User: What surface does this antibody Fv cover on its target, an anti-sigma factor antagonist from Couchioplanes caeruleus?

Target: MTDTEPWAGPSAPPPPASVTVVGTTDALTIAVAGELDAANRVAVHDALHDAIAARSPRHVVIDLAGLSFCDTAGIRVLAGILRQLTVDGTTCHVRKPQPHVARLLRLIPTDAVVVP

Starting design: VH: EVQLQESGPSLVKPSQTLSLTCSVTGDSITSGAWSWIRKFPGNKLEYMGYIIFGDDTEYHPSLKSRISITRDTSKNQHYLQLSSVTTEDTATYYCANLAKNYWGEGTLVTVSA VL: DIVLTQSPATLSVTPGDSVSLSCRASQSVSYRLHWYQQKSHESPRLLIKYASQSASGIPSRFSGSGSGTDFTLSINSVETEDFGMYFCQQSLYFPYTFGGGTKLEIK

A model of the two together, with the target as the first chain:
Amino acid sequence: MTDTEPWAGPSAPPPPASVTVVGTTDALTIAVAGELDAANRVAVHDALHDAIAARSPRHVVIDLAGLSFCDTAGIRVLAGILRQLTVDGTTCHVRKPQPHVARLLRLIPTDAVVVP
Amino acid sequence: EVQLQESGPSLVKPSQTLSLTCSVTGDSITSGAWSWIRKFPGNKLEYMGYIIFGDDTEYHPSLKSRISITRDTSKNQHYLQLSSVTTEDTATYYCANLAKNYWGEGTLVTVSA
Amino acid sequence: DIVLTQSPATLSVTPGDSVSLSCRASQSVSYRLHWYQQKSHESPRLLIKYASQSASGIPSRFSGSGSGTDFTLSINSVETEDFGMYFCQQSLYFPYTFGGGTKLEIK
């Protein structure tokens, strides 16, 4: 008789977040995928910051279609990046946030356009 | 044409609060980053801090205990307050939006007994 | 704080000369280095943004190059209106910082 494992941690940890540059021609497009939380917030922040800094873009698109989880630590990463873009005068839109991420994004004071 | 104009006292006594107003015409302060920059005698420039949407601010660490940047969007103005000034705060003060290349004319503030 | 060291402190030149002004950062600022001109009793004027991009309305004799820690502003065929102070400014890490300036003066 097969028993369910009673030891229970989660059956798999959430996948780590990833930051991928997916377009650079006229605007910098950066995809953030996976789960963004306190455990990876510094790495994700640094990857976003470095991608933007390396290219000096006039436009940034942050694609969140693959971001399945974001908590308050994660939203603070996004807020910091959006703040930097405002200070730089770089226009930004954030596209395809899942509904729970979109609700968190509404708490960020930002000029960025959010496209569902 | 966008214009930024600083106004406030040109002479402030030590230990007092320096208060400056930046009046902006030709563009709205509701978006972007609106900042204060000062130039000391000897041509040293210091970025003091900024205010953005939602009244969120960032301040130079050496000034955090004494600085406040605020705004009134209905008047299209933003403000600098620097408390407990000393003679080392004597400088020309500029309001600015660096991303849009907006600079005020600058106002000399002297801190003297 | 990121220190920007400008050299030389003073350049004395004749109109028509070509010059290079140096800005060195204490750590990498990537391409987030900007150049300003400031004449006596005027506000700073942006010349070059993001190391090498000309600001709107800036004469083509001004150009910028570099990345990381080592940056150059070049002025081809200096004109009499170009004399004044030149500052570099970094915008990667807060607090944003300015260099100490280079004075361009007539020989």

Model: It covers two helical stretches and nearby loops. The light chain lies along target H49 to S56, the heavy chain meets target R83, T86 and P109 to D111, and both reach target V87 and D88. Numbering is sequential along each chain, not by an antibody scheme. All structures and changes in binding here are computed, not measured.

User: What does light S30K do?

Model: It ranks better and becomes the working design. In CDR-L1, serine hydrogen-bonds to the backbone of target A53. The longer, positive lysine instead forms a salt bridge with target D50, which probably outweighs both that bond and a lost one between heavy T57 and target R83.

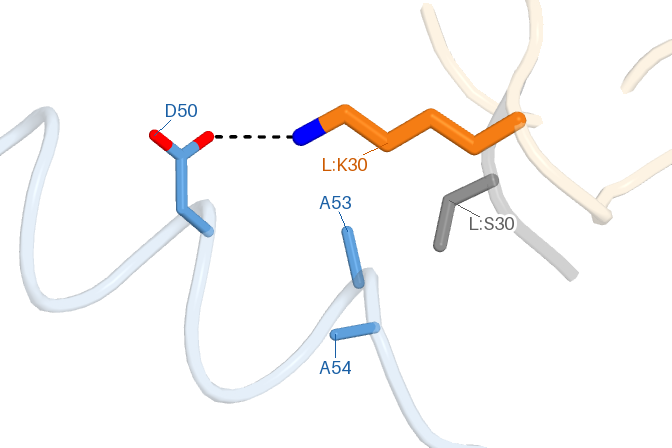
Light S30K beside target D50, A53 and A54, with the old side chain gray, the new orange and target residues blue. These views use one predicted model apiece and draw its polar contacts as dashes; the text counts only contacts that most of the models share.

User: And heavy Y50F/I52M/D56E with light Y50D?

Model: This variant ranks far worse. It cannot be placed reliably, so its new contacts are unknown. It alters three CDR-H2 residues around target R83, removing heavy Y50's hydrogen-bonding hydroxyl, and puts a charge beside target S56. No single swap can be blamed.

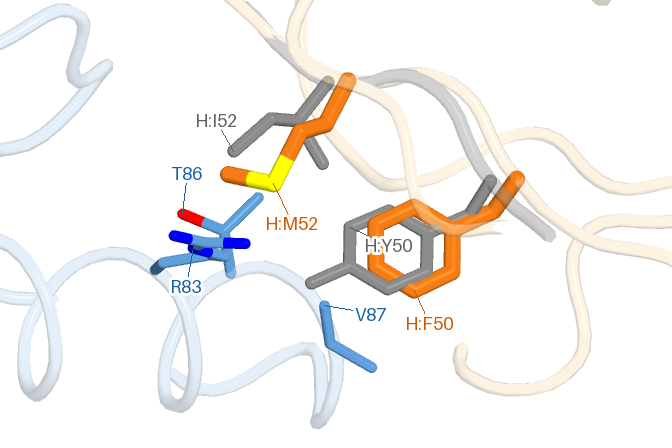
Heavy I52M and Y50F near target R83, T86 and V87.

User: Light R32I alone?

Model: By the model, it is far less likely to bind. This CDR-L1 arginine rests against target A53 and pairs with target D88. Isoleucine cannot answer that negative charge, which may be why no dependable complex emerges.

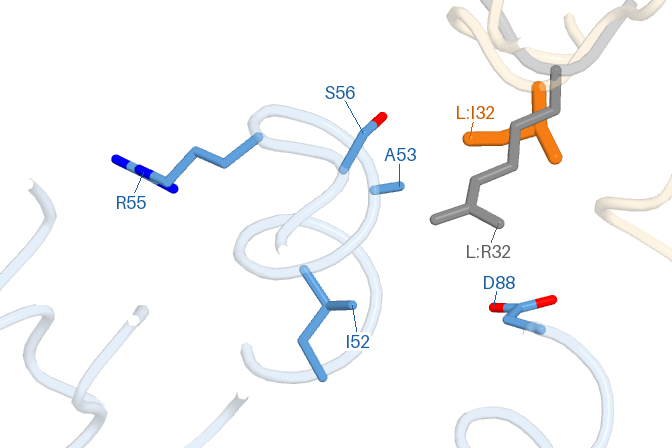
Light R32I near target A53, S56 and D88.

User: How about heavy Y50G/F53E/A99T with light L92I?

Model: It ranks far worse, and its position is uncertain. Glycine removes the ring against target V87, while glutamate brings negative charge near target D111. Branched side chains also arrive beside target D88 and H49. Any of these could hurt.

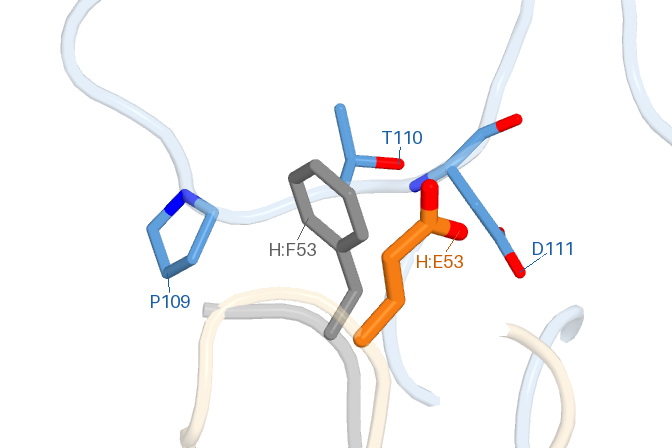
Heavy F53E, overlaid on the working design's pose, near target P109, T110 and D111.

User: Heavy S31I/G32Q/I52T/T57P?

Model: The model finds this far less likely to bind and gives no trustworthy structure. Three of the original residues only graze the target, but heavy I52 lies against target R83 and T86. Threonine offers less nonpolar surface there, though proline could also distort CDR-H2.

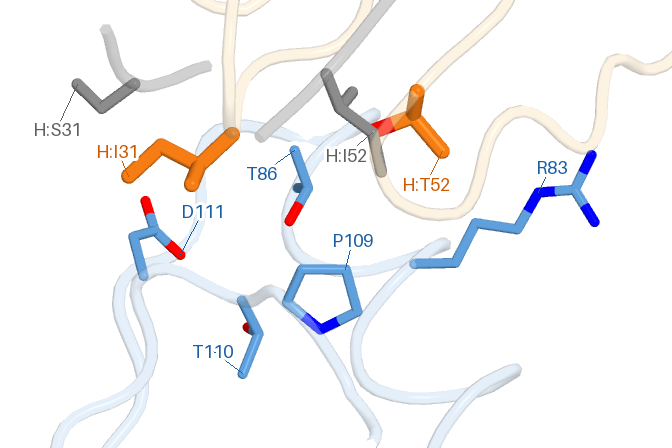
Heavy I52T and S31I near target R83, T86 and D111.

User: What about light Y96T?

Model: That ranks far worse, leaving no reliable fit. The CDR-L3 tyrosine covers hydrophobic target V87, and threonine is probably too short to do so.

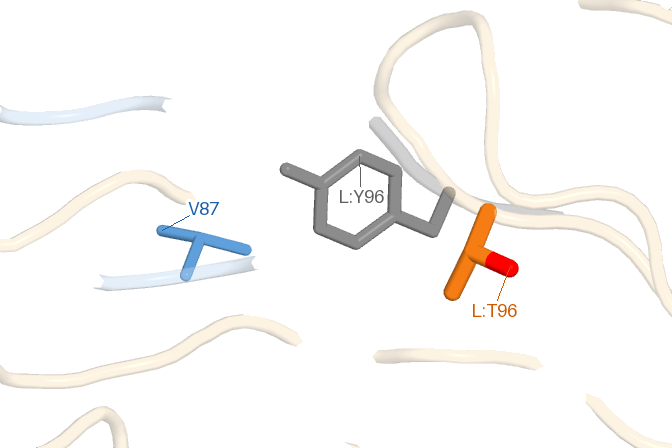
Light Y96T beside target V87.

User: Heavy Y50S/F53P/D56T with light R32S?

Model: This combination ranks far worse, with no clear docking. It removes the side chains that pair with target R83 and D88, along with rings against target V87 and P109. Their separate costs are unknown.

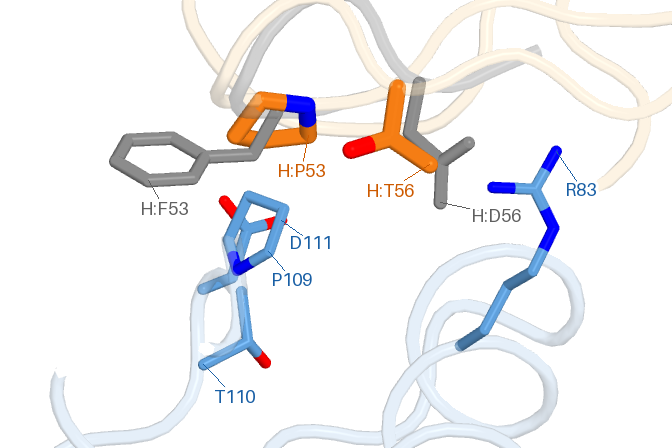
Heavy F53P and D56T near target R83, P109, T110 and D111.

User: Does a conservative swap like heavy I52L matter?

Model: Yes, it is far less likely to bind, by the model, which cannot settle on a complex. Leucine matches isoleucine in size but branches farther from the backbone, so the fit against target R83 and T86 seems to depend on shape.

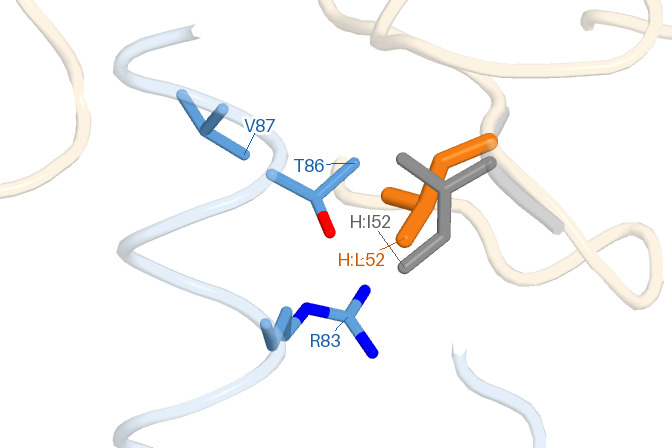
Heavy I52L near target R83, T86 and V87.

User: Heavy G32A/I52V with light R32Y/Y96S?

Model: The variant ranks far worse and has no credible placement. Besides adding a methyl in CDR-H1, it changes three positions already sensitive to single swaps, shrinking side chains at target T86 and V87 and removing the charge facing target D88.

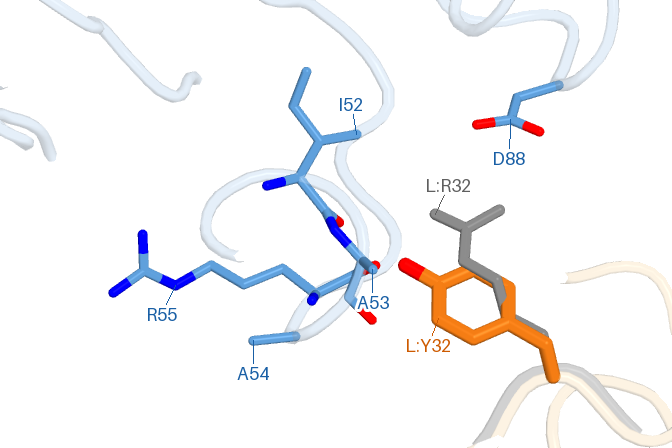
Light R32Y, overlaid on the working design's pose, near target A53, R55 and D88.

User: And heavy A99F?

Model: It ranks far worse. The small CDR-H3 alanine sits against target D88. A phenyl ring may crowd that spot, though no reliable structure confirms it.

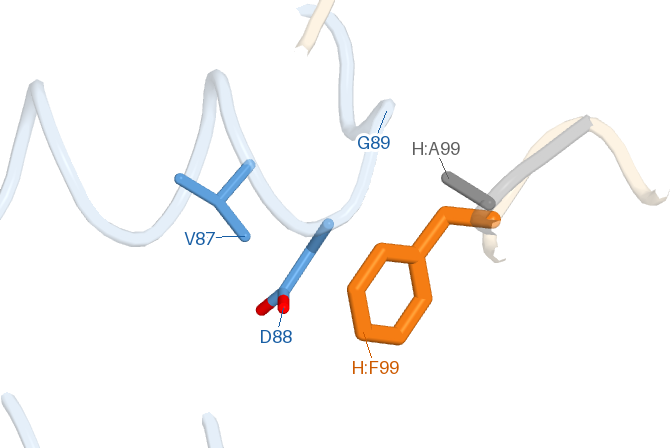
Heavy A99F near target V87, D88 and G89.

User: What happens with heavy G32L and light R32Y/Y50K/Y93T?

Model: It ranks worse, though less severely, and keeps a defined pose. Light Y32 lies against target H49 and A53, while light K50 stays beside target S56 and takes over the salt bridge to target D88, perhaps softening the loss of arginine. Heavy L32 makes a backbone hydrogen bond to target D111, but light T93 loses the tyrosine's contact with target H49.

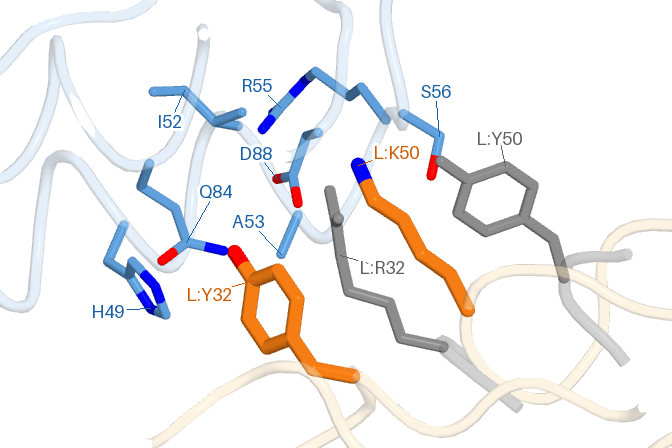
Light R32Y and Y50K near target H49, A53, S56 and D88.

User: Heavy G32N/D56N with light R32I/Y96V?

Model: By the model, this is far less likely to bind, and its arrangement is unresolved. Light R32I was damaging alone. The other swaps, which include removing the charge facing target R83 and the ring over target V87, do not rescue it.

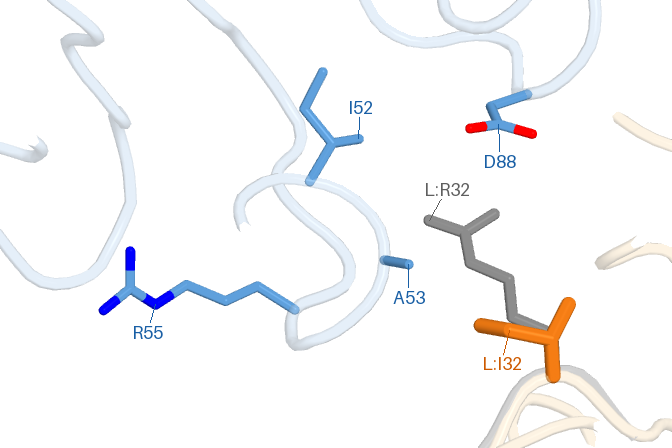
Light R32I, overlaid on the working design's pose, near target A53, R55 and D88.

User: Heavy D56T/A99Q with light Y50H/Q53Y?

Model: It ranks far worse, without a dependable pose. The swaps remove a salt bridge to target R83 and change both CDR-L2 residues near target S56. Glutamine may crowd target D88, as suspected for phenylalanine, but that swap is not isolated.

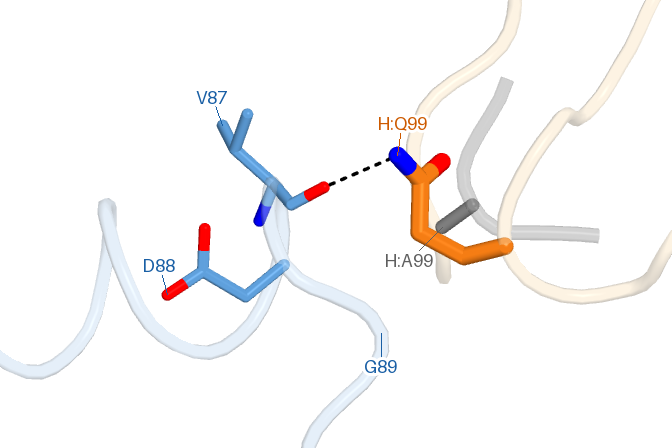
Heavy A99Q near target V87, D88 and G89.

User: What about heavy F53V?

Model: This one is far more likely to bind, by the model, and becomes the working design, keeping light S30K. In CDR-H2, valine retains phenylalanine's contacts with target P109 and T110 but drops the one with D111. Light K30 also settles against target A53. A compact nonpolar group may suit this loop better, although the contacts hardly explain so large a gain.

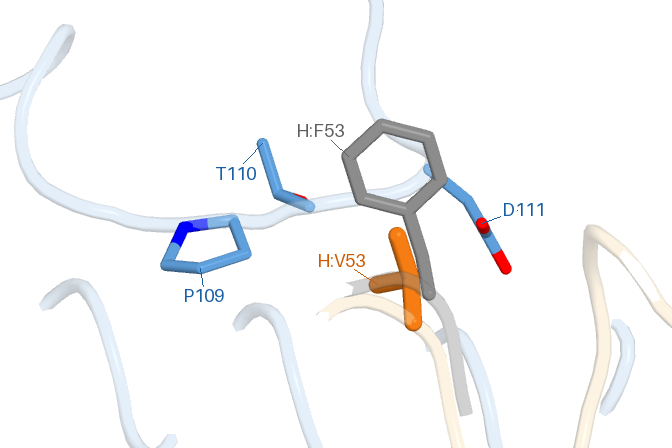
Heavy F53V beside target P109, T110 and D111.

User: Heavy Y50S/D56N with light Y50M/S91T?

Model: That ranks far worse. Heavy S50 and N56 hydrogen-bond to target R83, and heavy E58 replaces the lost salt bridge to it. Light M50 still meets target S56. However, heavy position 50 no longer covers target V87, light T91 loses a faint contact, and light R32 loses a hydrogen bond to target I52's backbone. Polar contacts at target R83 apparently cannot offset these losses.

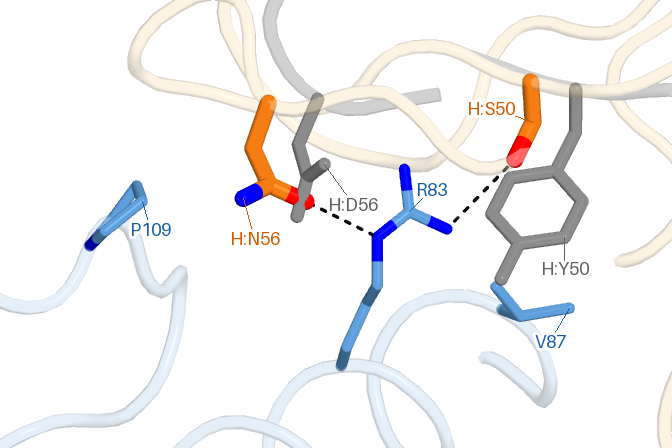
Heavy Y50S and D56N near target R83, V87 and P109.

User: And heavy D56F with light Y31M/Y50P/L92Y?

Model: It ranks better and becomes the working design. Light L92 simply touched target H49, whereas the tyrosine lies against target H49 and A53 and hydrogen-bonds to H49 and D50. Light M31 firms up a glancing contact, meeting target A54 and bonding backbone to backbone with target A53. Light P50 mostly withdraws from target S56, which light R32 now hydrogen-bonds instead of target I52.

Heavy F56 trades a salt bridge for a ring against target R83. Heavy Y50's hydrogen bond to target R83 also goes, as does light K30's salt bridge to target D50. Broader contact along the helix may compensate, but no swap earns the credit alone.

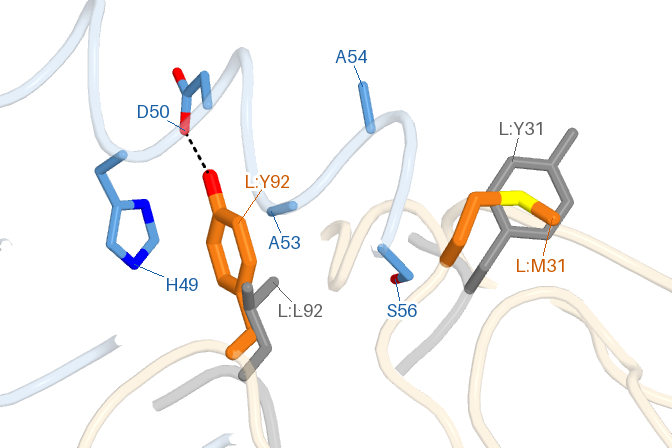
Light L92Y and Y31M near target H49, D50, A53, A54 and S56.

User: Which design is best overall?

Model: The one carrying heavy F53V/D56F and light S30K/Y31M/Y50P/L92Y. It ranks far better than the start, and its interface is predicted confidently.

Final design: VH: EVQLQESGPSLVKPSQTLSLTCSVTGDSITSGAWSWIRKFPGNKLEYMGYIIVGDFTEYHPSLKSRISITRDTSKNQHYLQLSSVTTEDTATYYCANLAKNYWGEGTLVTVSA VL: DIVLTQSPATLSVTPGDSVSLSCRASQSVKMRLHWYQQKSHESPRLLIKPASQSASGIPSRFSGSGSGTDFTLSINSVETEDFGMYFCQQSYYFPYTFGGGTKLEIK

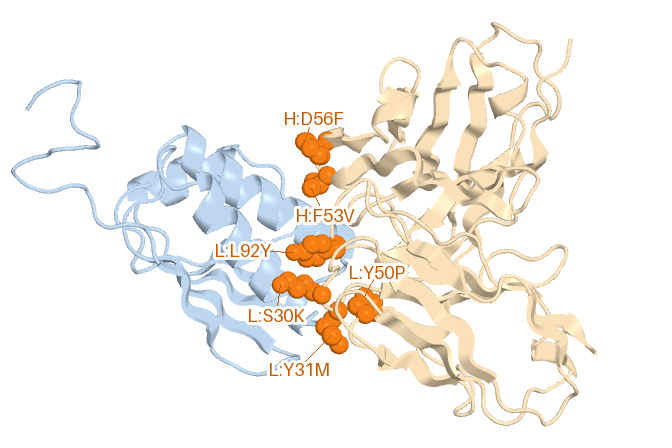
The final complex, target pale blue and binder pale orange, with side chains that differ from the start as orange spheres.

User: So what does this target want from a binder?

Model: The predictions favor a positive partner for target D88, best supplied by light R32, and aromatic cover for target V87 from light Y96 and probably heavy Y50. They favor isoleucine at heavy 52 against target R83 and T86, compact valine at heavy 53 against the target's P109 loop, and small alanine at heavy 99.

Along target H49 to A54, they favor lysine at light 30 and, as part of a combination, methionine at light 31 and tyrosine at light 92. Target R83 accepts an aromatic neighbor in that setting, so its salt bridge appears optional. The changes to avoid are leaving target D88 unpaired, shrinking the rings over target V87, reshaping heavy I52 and adding bulk at heavy 99.